Engineer: This site on the HupH hydrogenase expression protein C-terminal domain-containing protein from Thiomicrorhabdus sp. mixes greasy side chains, polar groups and acids. How does an 89-residue minibinder cover the first while making up for the water it strips from the others?

The target is MNAPALVEEIRMQAATWQPGDAAHVINLSLLPVSEGDLDALYGWLGHREVSILSRGYGNCRITSTRLKNVWWVQYFNSMDALILNSIEIVGMPEVALAADDDFADSLERLREYLDMMAEPL

The starting binder is SAEARARFQQELADAALEAPRSVREGSREERAKLRGYIVDFFEGALEAPPEEVREMYEAIERDLEPDSRRIFRRLYRAYERLYRRLEAA

Folding the sequences together gives this model.
Amino acid sequence: MNAPALVEEIRMQAATWQPGDAAHVINLSLLPVSEGDLDALYGWLGHREVSILSRGYGNCRITSTRLKNVWWVQYFNSMDALILNSIEIVGMPEVALAADDDFADSLERLREYLDMMAEPL
Amino acid sequence: SAEARARFQQELADAALEAPRSVREGSREERAKLRGYIVDFFEGALEAPPEEVREMYEAIERDLEPDSRRIFRRLYRAYERLYRRLEAA
């Protein structure tokens, strides 16, 4: 059973992580990590108050844990099967952030919408 | 061997997890498409022969914008290195 070792890795990395550091990623996919080990990790870390669903061709689900700066980051295929399972130690997982040009594109779409609404005027 | 295959799968999963974390540009729609392709590619690459994986890569690459294409190409090159290591084991 690997859950205690994984919890210790999480504790050690979280204790040394500082704002501005790159994310530390713990890969839980396809390792000899039993369902019992995963159940133990889910119980110890919990699922807390922040949940982000990034929808797309397949979903990415980001969930806070009882440890600050420690997140579940899980990637699903289009059939809603969990394919990549990870823990990230970071202030905010990068996959949750908007890209710079995404913001600009959204402003342009809004302007186009407003132009259409103003057409009879 | 079974050990070599497990190492291949784990290291490919590491590369697949890294790829979406480096996306800082592109529309939300393009980034979500790239992410979906990374997941689908990883799932397929675990089991398909390398000729089919290459065909999958080429089809996906043509459907991606330049920044996404660059990221996906990096993942495919990681797959090639890892697969050669698997064959040598």

Analyst: Two of its helices and their connecting loop face the site. Every structure and change in binding here comes from computation, with nothing measured. Each design is made from, and compared with, the best so far, the working design.

Engineer: What about changing the binder's D to Y at position 14 and G to S at 26?

Analyst: The pair is predicted to be very harmful. Originally D14, on helix 1, hydrogen-bonds to target N27, and the loop backbone at G26 bonds to target D101. The variant has no reliable placement, and either replacement could be responsible.

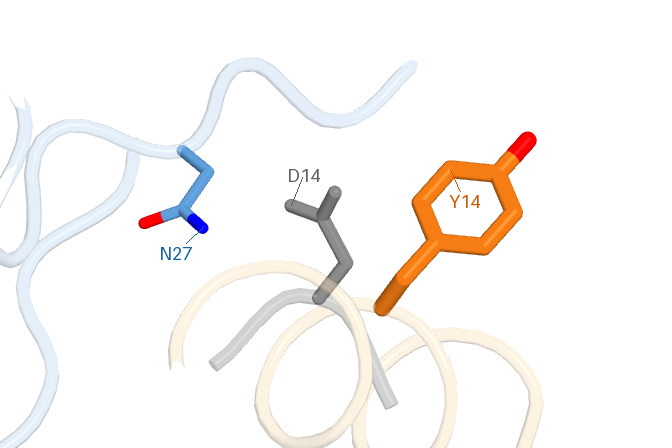
D to Y at 14 near target N27, overlaid on the earlier pose, with the old side chain gray, the new orange and target residues blue. These views use one predicted model apiece and draw its polar contacts as dashes; only those that persist from model to model count as bonds in the text.

Engineer: A to N at position 13, with V to H at 39?

Analyst: Expect sharply reduced affinity. A13 grazes target N27, S29 and L84, while V39, on helix 2, nestles against target Y75, N77 and I83. Larger polar groups may fit poorly, though their placement is uncertain.

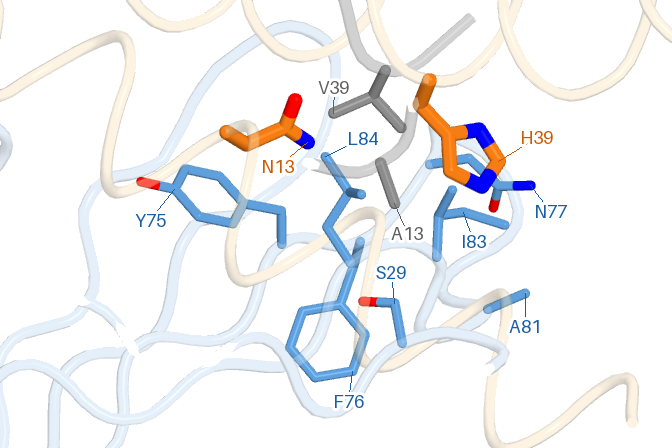
V to H at 39 and A to N at 13, overlaid near target S29, Y75 and I83.

Engineer: Q to I at position 9 and A to Y at 16?

Analyst: That is predicted to be strongly deleterious. Q9 hardly reaches target L30, but A16 rests against target L84, where a ring might be crowded. No dependable pose confirms this.

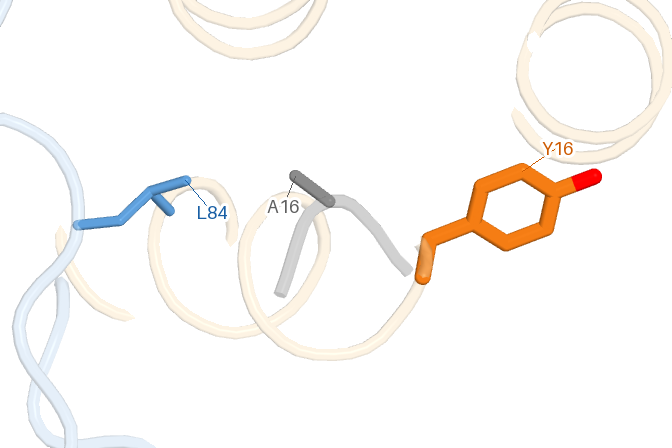
A to Y at 16, overlaid near target L84.

Engineer: V to A at position 39 alone?

Analyst: It is expected to reduce affinity greatly, leaving no convincing docking. Alanine lacks valine's two methyl branches, so their packing against target Y75, N77 and I83 probably matters.

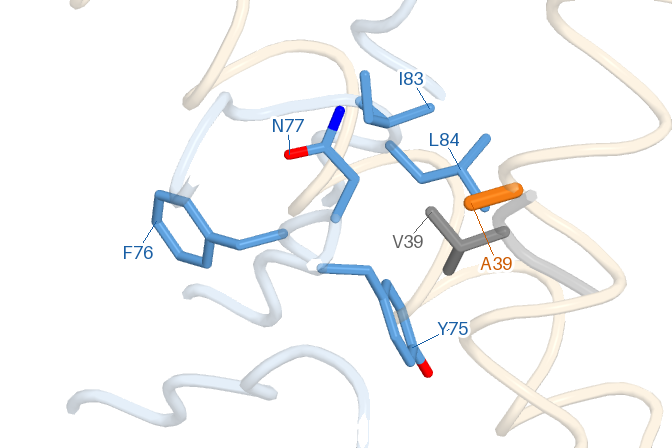
V to A at 39, overlaid near target Y75, N77 and I83.

Engineer: D to G at position 14, plus R to N at 31?

Analyst: Very harmful, by prediction, with the pose unresolved. Glycine removes the side chain bonding to target N27 and may loosen helix 1. Asparagine cannot reproduce R31's salt bridge from helix 2 to target D102.

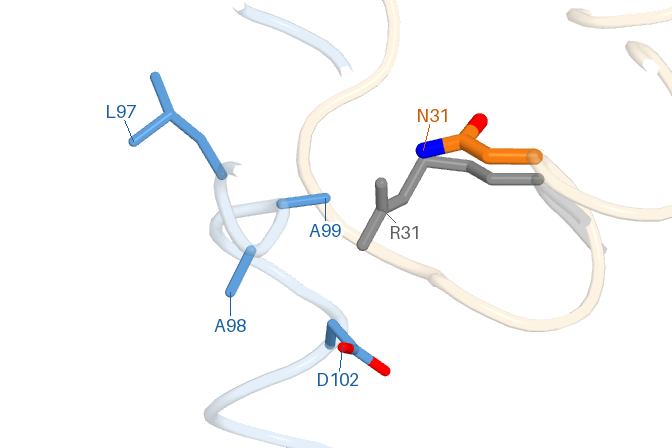
R to N at 31, overlaid near target A99 and D102.

Engineer: And R to N at 31 with L to V at position 17?

Analyst: This too is predicted to be highly deleterious, without a trustworthy pose. L17 extends from helix 1 to target N27, Y75, L84 and S86. Valine may fall short, but losing R31's charge could also explain it.

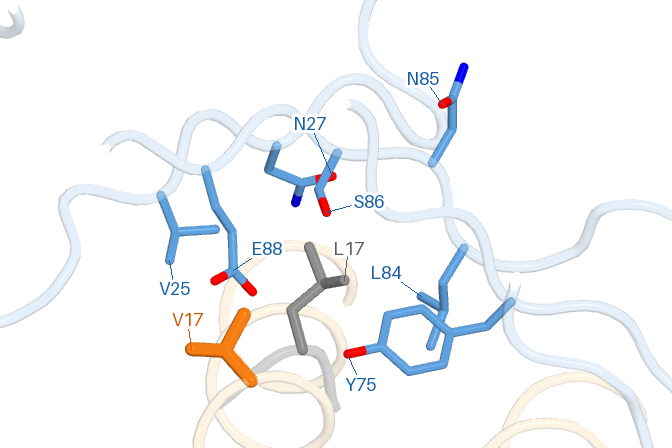
L to V at 17, overlaid near target N27, Y75, L84 and S86.

Engineer: A to S at position 13?

Analyst: Serine is predicted to be helpful, and joins the working design. Where alanine only brushed the surface, it hydrogen-bonds to target N27 and meets target L30, so a small hydroxyl seems to suit this spot. Binder L17 also trades target L84 for V25.

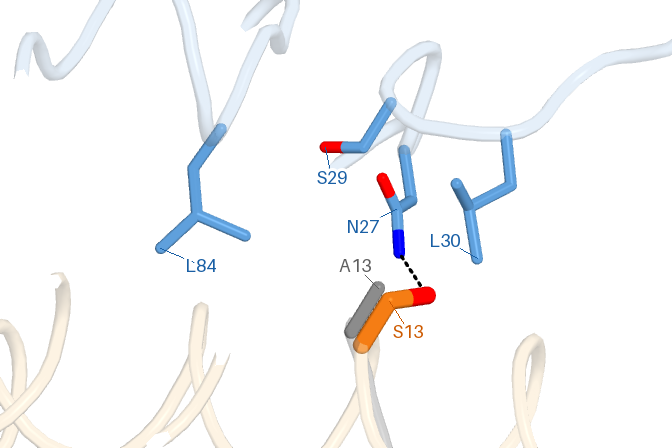
A to S at 13 beside target N27 and L30.

Engineer: R to K at position 24 and E to L at 43?

Analyst: Together they are expected to reduce affinity severely. Loop residue R24 forms a salt bridge with target E94, and E43, on helix 2, hydrogen-bonds to target N77. Lysine is shorter and leucine cannot make that bond, but the new arrangement is unclear.

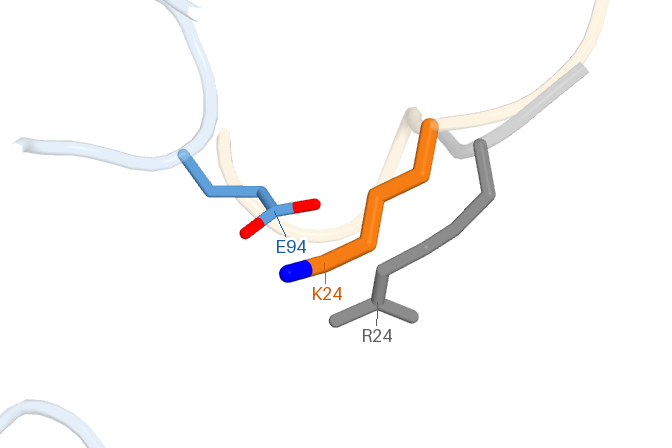
R to K at 24, overlaid near target E94.

Engineer: F to L at position 42, with L to K at 46?

Analyst: The prediction is strongly deleterious. On helix 2, F42 covers target L30, I83 and L84, and L46 skims that same L30. Less bulk and added charge plausibly suit this greasy patch badly, although no firm pose emerges.

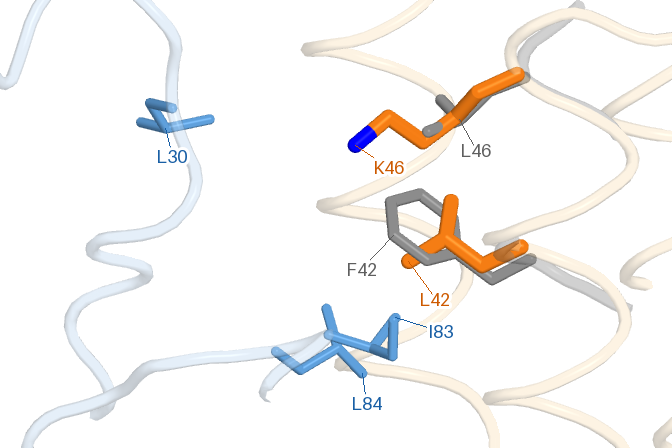
F to L at 42 and L to K at 46, with target L30, I83 and L84.

Engineer: S to T at position 13 and R to A at 24?

Analyst: They are predicted to be very harmful. Threonine touches target N27 but loses the hydrogen bond, and alanine gives up the salt bridge to target E94. Either loss could outweigh binder L17 regaining target L84.

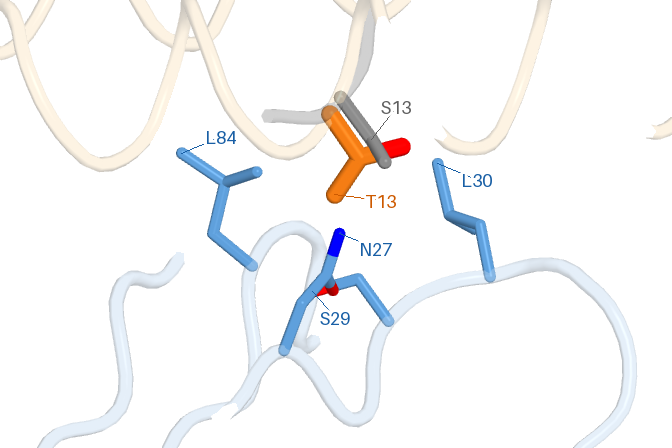
S to T at 13 beside target N27 and L30.

Engineer: R to Y at position 21, and F to R at 42?

Analyst: A large reduction in affinity is expected, and the binder has no settled position. Tyrosine cannot keep helix 1's salt bridge to target E88, while arginine would bring charge to hydrophobic target L30, I83 and L84.

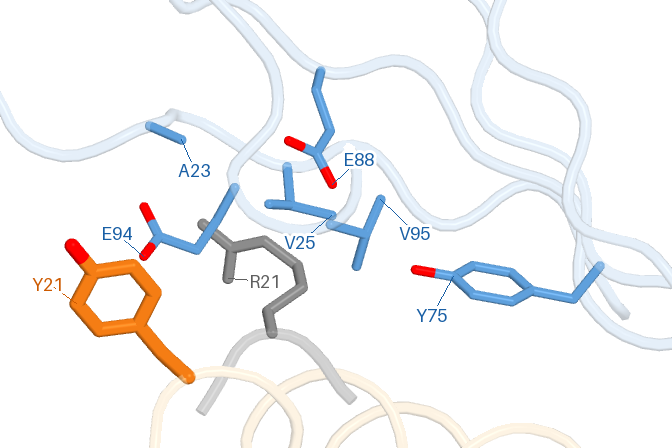
R to Y at 21, overlaid near target V25 and E88.

Engineer: E to G at position 25 with R to E at 31?

Analyst: This design is predicted to be severely deleterious. E25, in the loop, scarcely meets target D101. Reversing the charge at 31 could turn attraction to target D102 into repulsion, an inference without a credible pose.

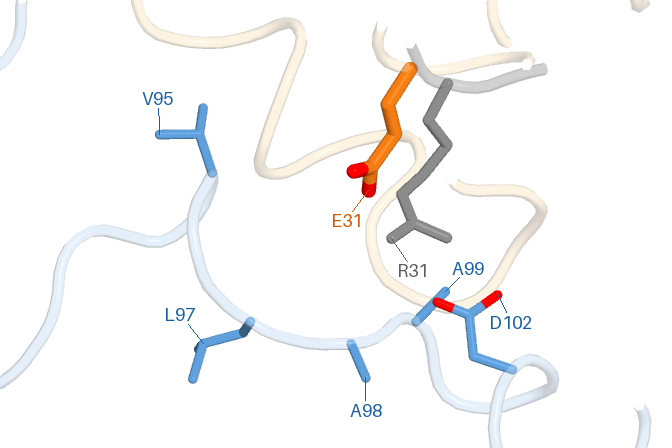
R to E at 31, overlaid near target A99 and D102.

Engineer: P to L at position 20 and A to G at 32?

Analyst: These are expected to enhance affinity, and both are kept. Leucine lies against target Y75 as proline did, perhaps with a more regular helix. Glycine sits lightly by target G56 and Y57. Binder R21 gains packing with target E88, and binder Y37 with target Y57, though other contacts lapse. Neither replacement earns sole credit.

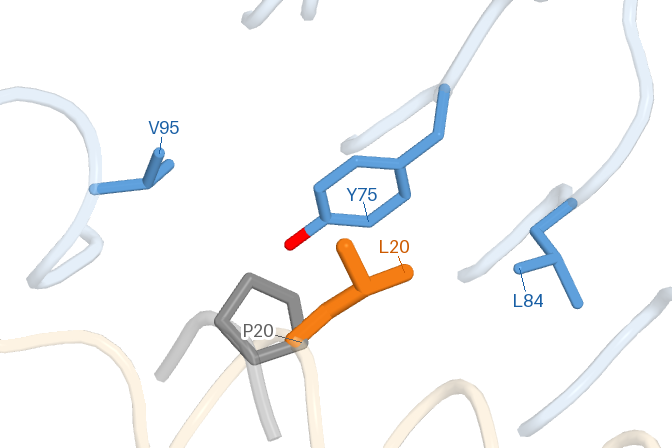
P to L at 20 beside target Y75.

Engineer: R to Y at position 28, plus E to A at 51?

Analyst: Predicted to be neutral, so the working design stands. R28 now sits near target R109, a like charge, while tyrosine merely grazes target D102. Position 51, on helix 3, makes no lasting contact either way.

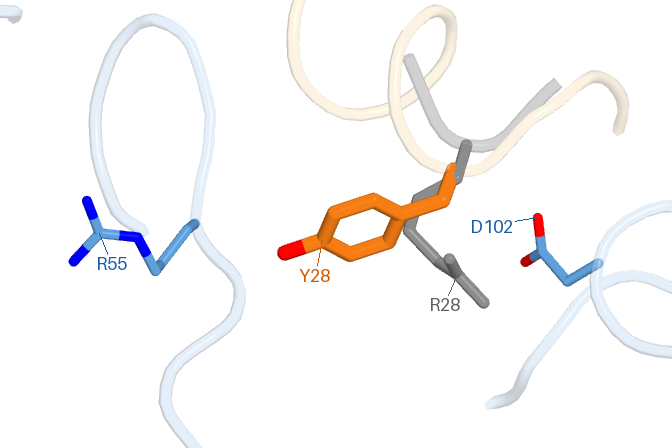
R to Y at 28, with target R55 and D102.

Engineer: Q to R at both positions 9 and 10?

Analyst: That is predicted to be harmless, but is not adopted. R9 stays as peripheral as glutamine. Binder R10 and L46 settle against target L30, apparently without net benefit.

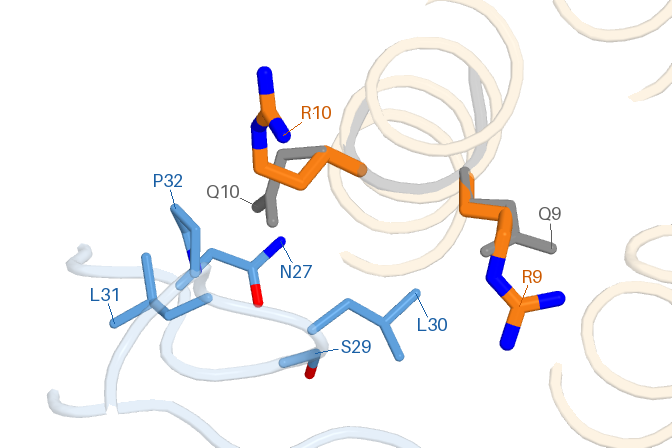
Q to R at 9 and 10, near target L30 and L31.

Engineer: Q to R at position 10 with V to I at 23?

Analyst: This pairing is predicted to be beneficial, and both enter the working design. Glutamine only skimmed the site, whereas R10 hydrogen-bonds to target S29's backbone and leans on target L31. Binder R35 gains bonds to the target backbone at S54 and R55. Loop position 23 has no steady contact before or after, but could act indirectly.

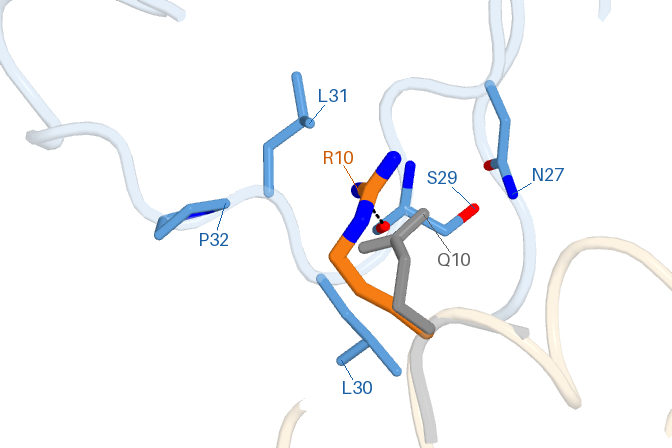
Q to R at 10, near target S29 and L31.

Engineer: E to L at position 43 by itself?

Analyst: Affinity is expected to stay about level, so E43 remains. Leucine still touches target I83 but loses the bond to target N77, and R10's contacts lapse too. This casts suspicion on lysine 24 in the earlier pair, though the background differs.

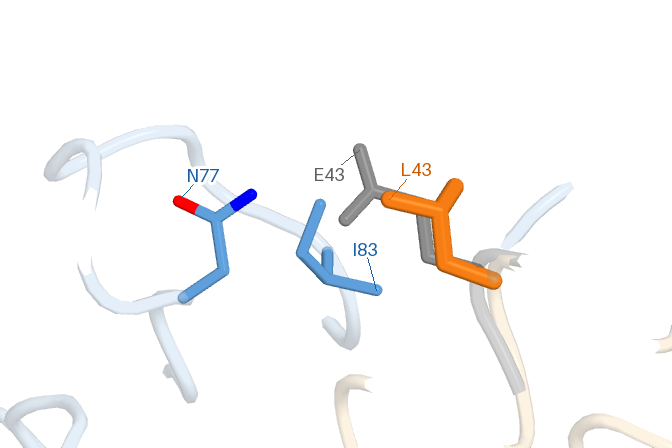
E to L at 43 beside target N77 and I83.

Engineer: Q to Y at position 9?

Analyst: Tyrosine is predicted to be harmful. It loses glutamine's faint touch on target L30, and R10 releases target S29 and L31. The previous design tolerates that release, so the contacts don't fully explain this.

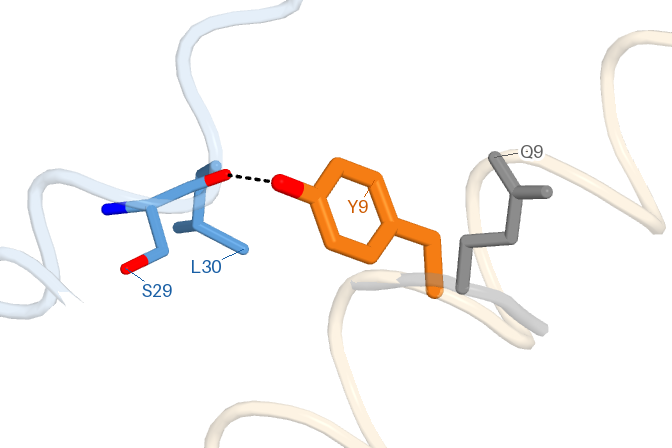
Q to Y at 9, with target S29 and L30.

Engineer: V to N at position 39?

Analyst: It is expected to reduce affinity. Asparagine hydrogen-bonds to target F76's backbone but forfeits packing against target N77 and I83. As with alanine, losing valine's snug fit seems costly.

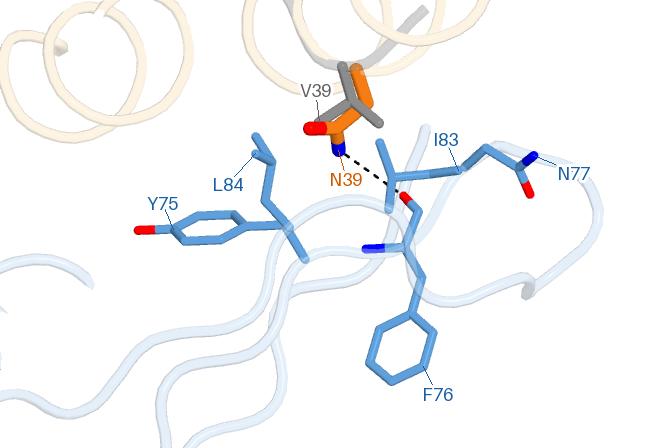
V to N at 39 beside target F76, N77 and I83.

Engineer: Which design comes out best?

Analyst: The one carrying Q to R at 10, A to S at 13, P to L at 20, V to I at 23 and A to G at 32. Together these are expected to enhance affinity greatly over the start, with a confidently modelled interface.

Its sequence is SAEARARFQRELSDAALEALRSIREGSREERGKLRGYIVDFFEGALEAPPEEVREMYEAIERDLEPDSRRIFRRLYRAYERLYRRLEAA

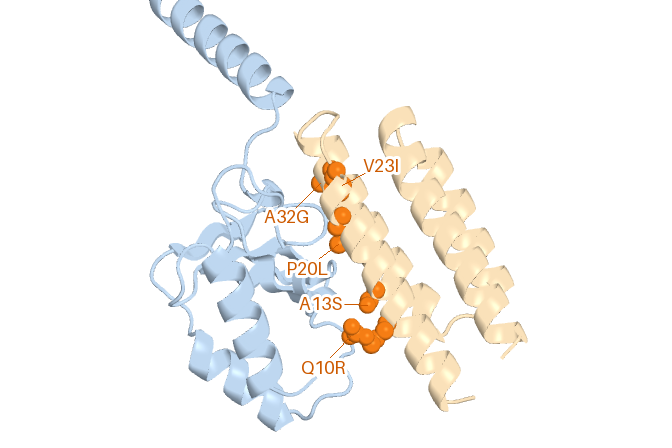
The final complex, target pale blue and binder pale orange, with side chains differing from the start as orange spheres.

Engineer: So what does this target want from a binder?

Analyst: The predictions favor a close-fitting hydrophobic center: binder L17 and L20 against target Y75, and binder V39 and F42 around target I83. Beside it, they favor hydrogen bonds from binder S13 and D14 to target N27. Valine 39 and serine 13 have the clearest support, from single replacements.

Positive charge is favored opposite the acids, with binder R21 at target E88 and binder R31 at target D102. R24 also looks worth keeping, although its bridge is absent from the final model, and evidence for all three comes from paired replacements. Binder R10 and the never-varied R35 bond to the target backbone, while position 43 accepts glutamate or leucine.

The predictions argue against a smaller or polar residue at 39 and tyrosine at 9 and, less directly, against bulk at 13 or 16, charge on the greasy patch, and removing the arginines that face acids.